Engineer: The target is an NADH:ubiquinone oxidoreductase 30kDa subunit domain-containing protein from unclassified Theionarchaea.

Target sequence: MKAEELIEQVKALLGKNLLTYSVGRRNRVFIKVKNGYHLQVVTFFHQLEGHLSVISSVDLGEELELVYHFEISPLQVGLKTSAPKTSPRIETISDIYPSAAWYEREAMEMMGFNIVNHPDPRHLFLPDEYTECPLRRY

Starting nanobody, numbered sequentially along its chain: EVQLVESGGGLVQPGGSLTLSCAASGFAISIAITAWYRQAPGKKRELVAFILRSGRTYYMDSVKGRFTISRDNAKNSVYLQMNSLRAEDTAVYYCAASRYGSRKYSWGQGTLVTVSS

The two are predicted to dock like this:
Amino acid sequence: MKAEELIEQVKALLGKNLLTYSVGRRNRVFIKVKNGYHLQVVTFFHQLEGHLSVISSVDLGEELELVYHFEISPLQVGLKTSAPKTSPRIETISDIYPSAAWYEREAMEMMGFNIVNHPDPRHLFLPDEYTECPLRRY
Amino acid sequence: EVQLVESGGGLVQPGGSLTLSCAASGFAISIAITAWYRQAPGKKRELVAFILRSGRTYYMDSVKGRFTISRDNAKNSVYLQMNSLRAEDTAVYYCAASRYGSRKYSWGQGTLVTVSS
Repeated sequence: MKAEELIEQVKALLGKNLLTYSVGRRNRVFIKVKNGYHLQVVTFFHQLEGHLSVISSVDLGEELELVYHFEISPLQVGLKTSAPKTSPRIETISDIYPSAAWYEREAMEMMGFNIVNHPDPRHLFLPDEYTECPLRRY
Repeated sequence: EVQLVESGGGLVQPGGSLTLSCAASGFAISIAITAWYRQAPGKKRELVAFILRSGRTYYMDSVKGRFTISRDNAKNSVYLQMNSLRAEDTAVYYCAASRYGSRKYSWGQGTLVTVSS
């Protein structure tokens, strides 16, 4: 699939809820969507037989951002969504991609995301009683 | 053999309602992600609504509040209730399902919905 075709279909799916996109060299695509609309795009990527490689997180200052890294051959796609740092709620994608649950637990534990409807929000690395988020900027 | 069979399409006036049905066989709908897609003439297929294994539902923005996806595990079926239909809803509607942990989708044959005066 070509990057331009992917972007056209995401535009049709989301309308104004597609916030930004970029097409880089070597089949790199980034797409940022309004919070809550990432599930529609993840479902679309799943229908394209896309592979979820990893979820990373970024502290943008006023917001926390998740980046879902997909391989949709030959494209490498970064799907982004964010939430206010004071209320960092983002819906789980683990019903679509079960492997996402592990990356989402890491995001909750290390960055303080509230991953809504997560199937198992227990800590992966830190003791359960530890409440500080070591990768978040304070 | 995995099969999905859509039914319930037809001709309806603007503002009218239709219920589409998707009967599944060869697998349990309860363990699948199930979606409705539509394709208008000359357009690419687009995702309309989906229901996750958990029962949570999601919709494309233009149908939110007008369409309702639901699942009946006992009848092994998924439904799309379409209300307040508009001319732009005219399309062939497809049911699609992917079993849990699979990226492969099974598709129905489609059912035509025409919204016209």

Analyst: All structures and binding effects discussed here are computed, and none is measured.

Engineer: How does the first step, I33V/R103I in the binder, fare?

Analyst: It ranks worse than the start. In CDR1, I33 rests against target I96, while R103 in CDR3 hydrogen-bonds to the backbone of target E49 and G50. The variant has no reliable pose, but valine is shorter and an isoleucine side chain cannot form those bonds, so either could contribute.

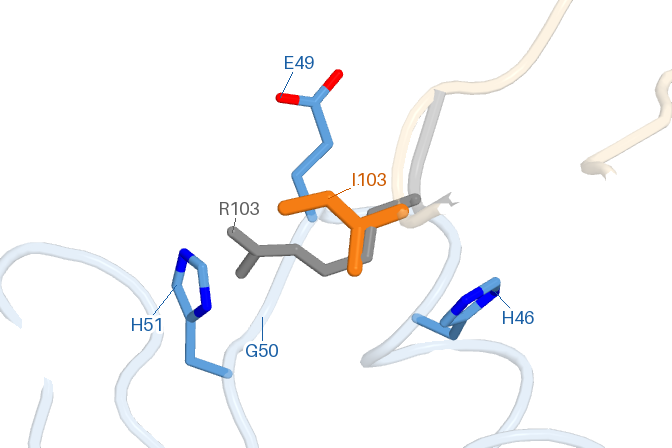
R103I near target H46, E49, G50 and H51, with the old side chain gray, the new one orange and target residues blue. Only one of the repeated predictions is pictured each time, with dashes for its possible hydrogen bonds; a bond that most other predictions lack is treated as absent in the text.

Engineer: What about S54N/R56L in CDR2?

Analyst: The calculation disfavors it. Binder S54 hydrogen-bonds to target D95, and R56 forms salt bridges with target E91 and D95. Leucine cannot pair with this acidic patch, though the variant's placement is uncertain.

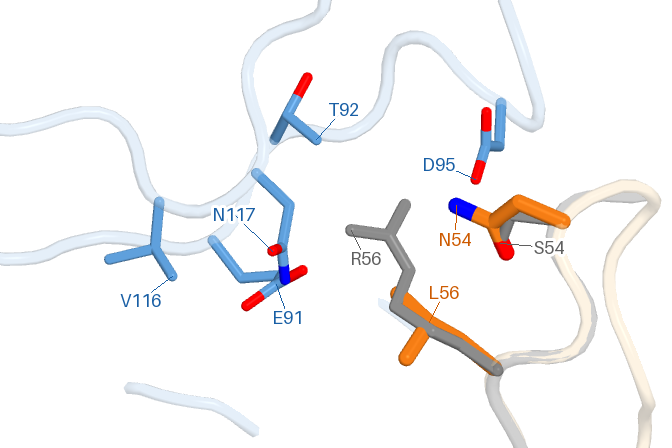
S54N/R56L laid onto the earlier pose, near target E91, D95 and N117.

Engineer: And R56G/Y105F?

Analyst: This is predicted to bind more weakly. Binder Y105, in CDR3, lies against target H46 and Q47 and hydrogen-bonds to H46. No dependable pose emerges, but phenylalanine lacks the hydroxyl and glycine gives up the salt bridges.

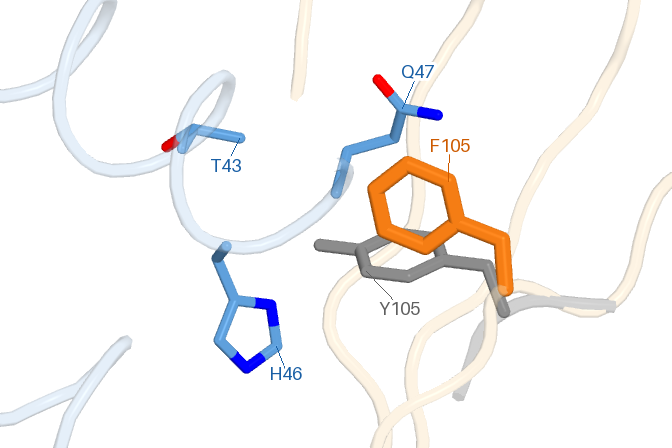
Y105F overlaid on the earlier pose, beside target T43, H46 and Q47.

Engineer: What does I29V/R103T do?

Analyst: It ranks better and becomes the parent sequence. Neither residue at CDR1 position 29 makes a lasting target contact. T103 loses arginine's hydrogen bonds but still touches target E49. Elsewhere, binder K64 gains a hydrogen bond to target Y37, and binder Y100 meets target D95. The binder may settle differently, though neither substitution can be credited alone.

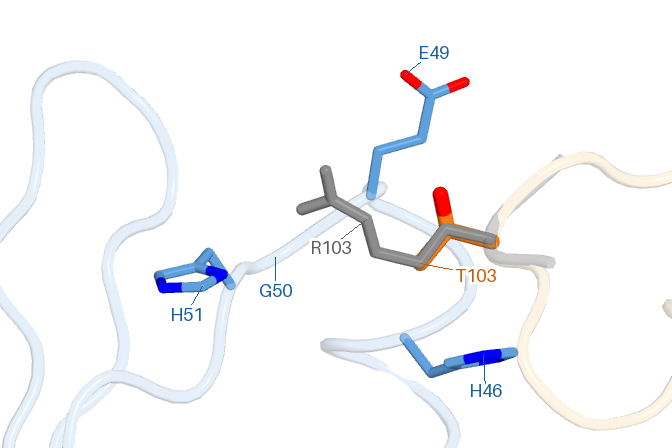
R103T beside target H46, E49, G50 and H51.

Engineer: From that parent, how does I33Y/F50K compare?

Analyst: It is strongly disfavored. Binder F50, in CDR2, covers target L39, Q40 and T43 on a helix. The new arrangement is unclear, but lysine may bury a charge there, and tyrosine may crowd target I96.

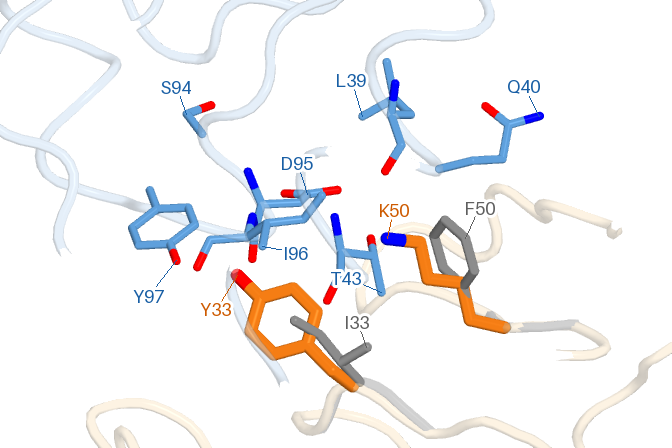
I33Y/F50K on the earlier pose, with target L39, Q40, T43 and I96.

Engineer: What happens with S98T/T103R in CDR3?

Analyst: Predicted binding is much weaker, with no trustworthy pose. Binder S98 only grazes target H46, and T103 touches target E49. Restoring arginine may undo part of the earlier gain, or branching at 98 may disturb the loop.

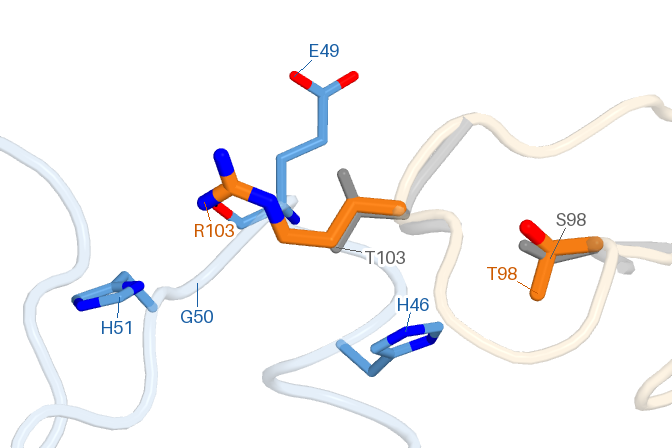
S98T/T103R near target H46, E49, G50 and H51.

Engineer: How about R56G/Y105W?

Analyst: It is expected to enhance affinity greatly, and both substitutions join the parent sequence. W105 keeps tyrosine's contacts with target H46 and Q47, including a hydrogen bond to H46, and its larger ring also reaches target T43. G56 loses the salt bridge to target E91, while binder S54 gains a backbone hydrogen bond to target D95 and binder D61 meets target G15. Since R56G ranks worse alongside Y105F, tryptophan is a plausible contributor, but no variant isolates it.

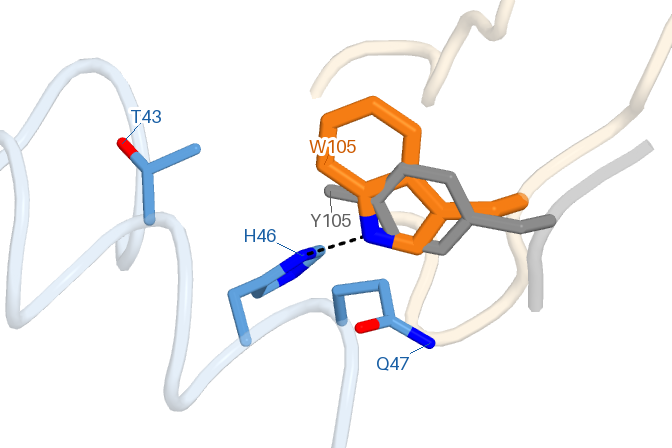
Y105W beside target T43, H46 and Q47.

Engineer: Where does L52N/S102I stand against this parent?

Analyst: It ranks far worse and cannot be placed reliably. In CDR2, L52 sits against target D95 and I96, a fit that polar asparagine may weaken. In CDR3, S102 makes a backbone hydrogen bond to target H46, which bulky isoleucine could displace.

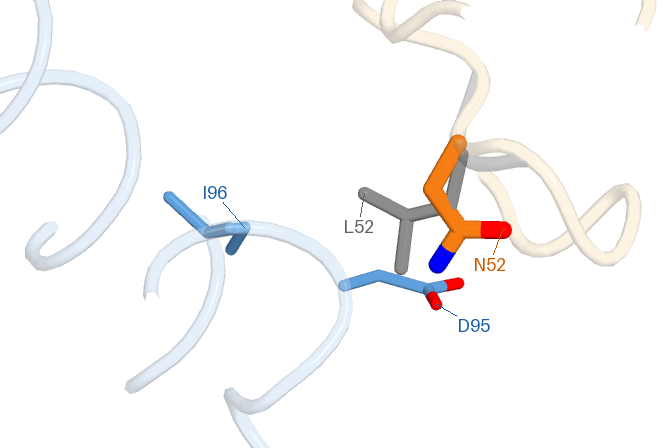
L52N superimposed on the earlier pose, near target D95 and I96.

Engineer: And Y59F/G101D, in CDR2 and CDR3?

Analyst: The calculation strongly disfavors it. Binder position 59 goes from brushing target Q40 to a backbone hydrogen bond with it, and binder R53 gains one to the backbone of target D95. However, D101 loses glycine's faint contact with target P98, binder Y100 also leaves P98, and S102 loses its bond to target H46. Replacing the flexible glycine may reshape CDR3.

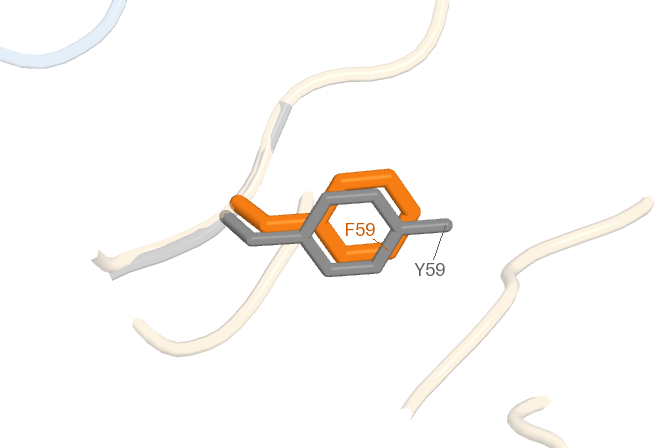
Y59F, with no target residue close enough to be drawn.

Engineer: What comes of S98N/S102R?

Analyst: It is predicted to bind far more weakly. N98, like serine, only skims target H46. R102 trades the backbone hydrogen bond to H46 for a marginal touch, and binder S54 loses a hydrogen bond to target D95, suggesting that the disturbance spreads to CDR2.

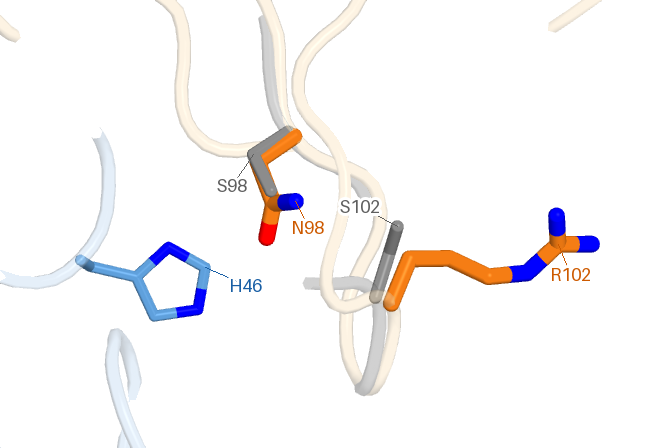
S98N/S102R beside target H46.

Engineer: How does I33P/S54N do?

Analyst: It ranks much worse, and its pose is unresolved. Proline could distort the backbone that holds binder position 33 against target I96, while asparagine may not reproduce serine's hydrogen bonding to target D95.

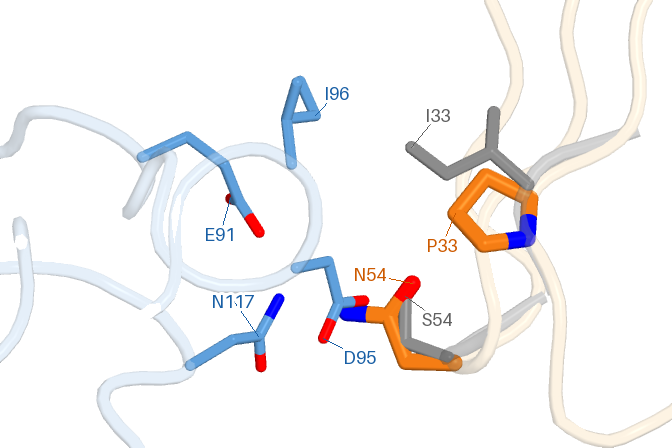
I33P/S54N placed on the earlier pose, near target E91, D95 and I96.

Engineer: What is the effect of I31T/W105H?

Analyst: It is expected to reduce affinity sharply. Binder I31, in CDR1, has no persistent target contact. Histidine would probably cover less of target T43, H46 and Q47 than tryptophan, although no firm pose confirms that.

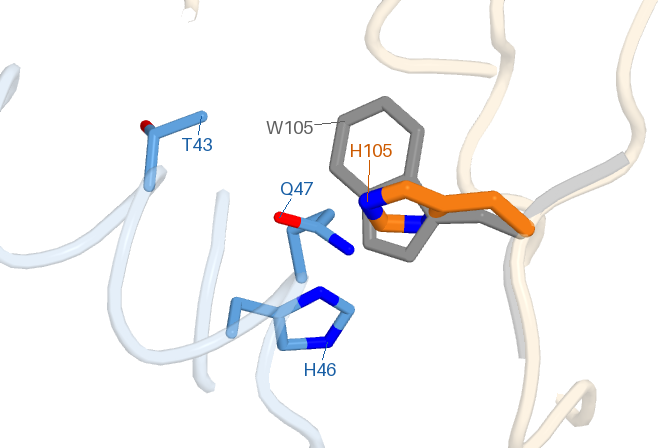
W105H on the earlier pose, beside target T43, H46 and Q47.

Engineer: And with a different partner, as R53Q/W105H?

Analyst: This too ranks far worse, with uncertain geometry. Besides shrinking the ring at 105, it removes the charge that lets R53, in CDR2, form a salt bridge with target D95. The two effects cannot be separated.

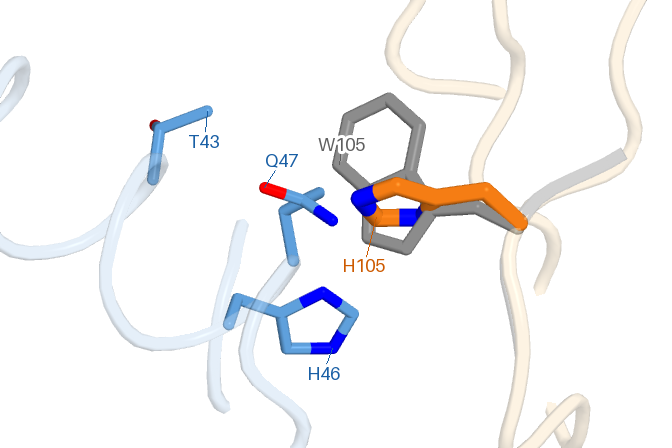
W105H from this pair, overlaid on the earlier pose with target T43, H46 and Q47.

Engineer: What about F50W/R53H?

Analyst: It is heavily disfavored, with no clear binding arrangement. Tryptophan may be too large where F50 meets target L39, Q40 and T43, and a mostly neutral histidine is a poor replacement for arginine opposite target D95.

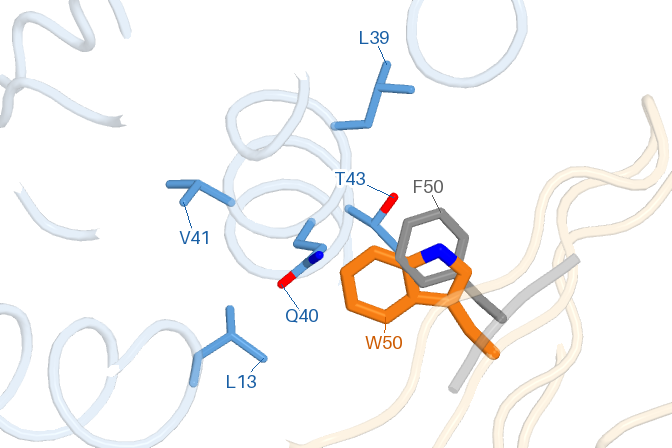
F50W among target L13, L39, Q40 and T43.

Engineer: How does I31D/W105R compare?

Analyst: Much weaker binding is predicted. Arginine puts a flexible, charged chain where a broad ring lay on the target helix, and aspartate might unsettle CDR1. Both are inferences, since the variant has no settled pose.

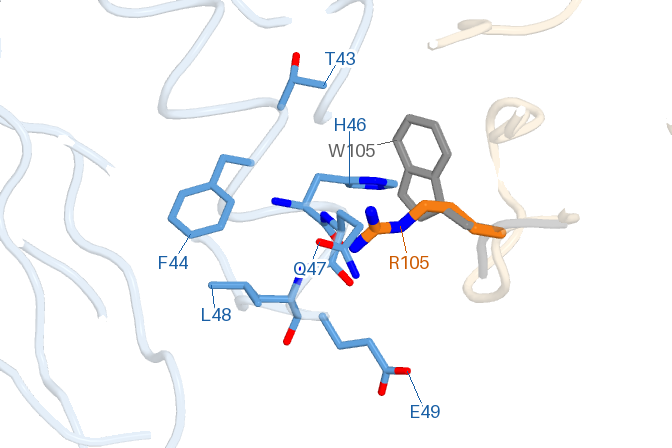
W105R near target T43, H46, Q47 and E49.

Engineer: And F50W/Y58H, both in CDR2?

Analyst: The pair ranks far worse. Binder F50 and Y58 both lean on target L39 and Q40. Enlarging one ring and shrinking the other may spoil their shared fit, though the new contacts are unknown.

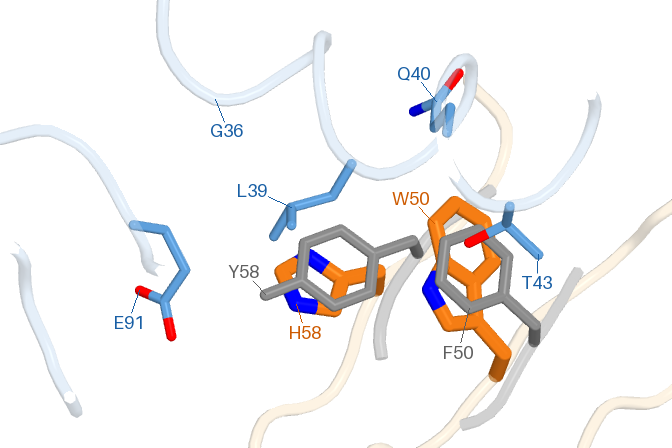
F50W/Y58H near target G36, L39, Q40 and T43.

Engineer: What does S54Y/S98N give?

Analyst: A large reduction in affinity is expected, and the pose is doubtful. Tyrosine may not fit where the small S54 bonds to target D95. The slight contact of binder S98 with target H46 explains little, yet every pair that changes S98 ranks far worse.

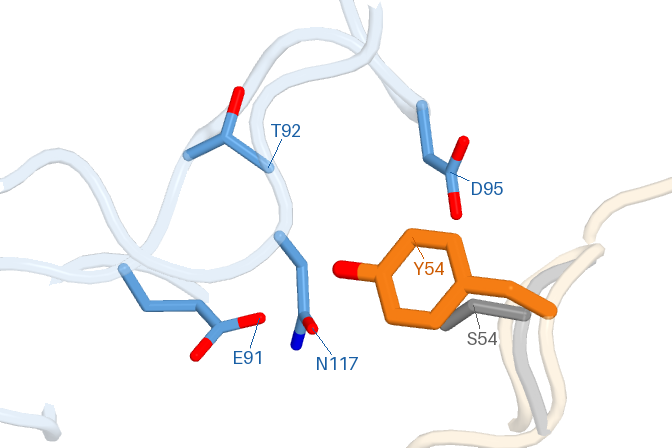
S54Y laid onto the earlier pose, near target E91, T92, D95 and N117.

Engineer: How does L52K/W105Y fare?

Analyst: It is strongly disfavored by the calculation. No reliable pose is available, but lysine would bring a charge beside hydrophobic target I96, and returning to tyrosine probably gives up the reach to target T43.

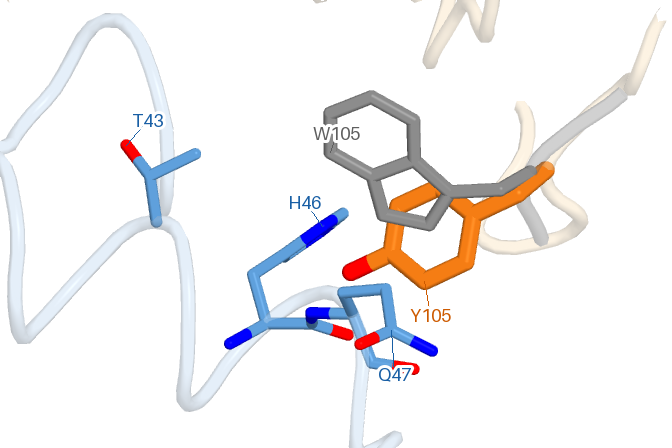
W105Y on the earlier pose, beside target T43, H46 and Q47.

Engineer: Which design ranks best overall?

Analyst: The one carrying I29V/R56G/R103T/Y105W, which ranks far better than the start and has a confidently predicted interface.

Its sequence: EVQLVESGGGLVQPGGSLTLSCAASGFAVSIAITAWYRQAPGKKRELVAFILRSGGTYYMDSVKGRFTISRDNAKNSVYLQMNSLRAEDTAVYYCAASRYGSTKWSWGQGTLVTVSS

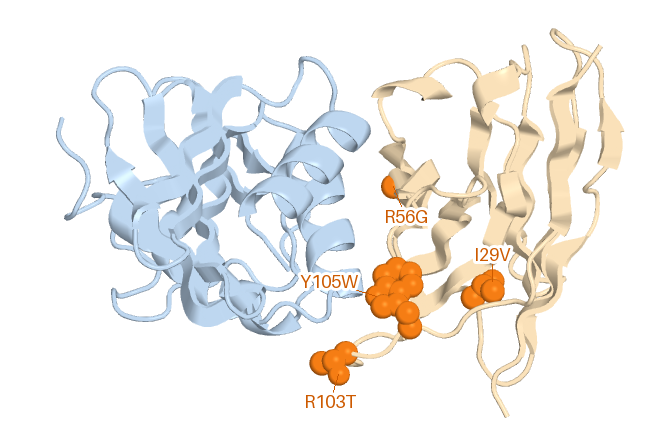
The whole final complex, target pale blue and binder pale orange, with side chains that differ from the start as orange spheres.

Engineer: What does this target want from a binder?

Analyst: The predictions favor aromatic cover along the target helix from L39 to Q47. Binder F50 and Y58 serve one end, and at the other, W105 offers a broad ring that can also donate a hydrogen bond. Binder framework residues Y37, L47 and W107 support them, while M60 and D61 meet target L13.

Around target D95 and I96, they favor aliphatic I33 and L52, positive R53 and small, polar S54 on the binder. In CDR3, they favor keeping S98, G101 and S102 small, with Y100 on target P98. Arginine at 56 or 103 is not required, despite its polar contacts, since the best design has glycine and threonine there.

Because the substitutions come in pairs, the cautions are tentative. The predictions argue against polar or charged replacements at binder position 52, lysine or tryptophan at 50, extra bulk at 54, 98, 101 or 102, losing the charge at 53, and replacing I33 or W105.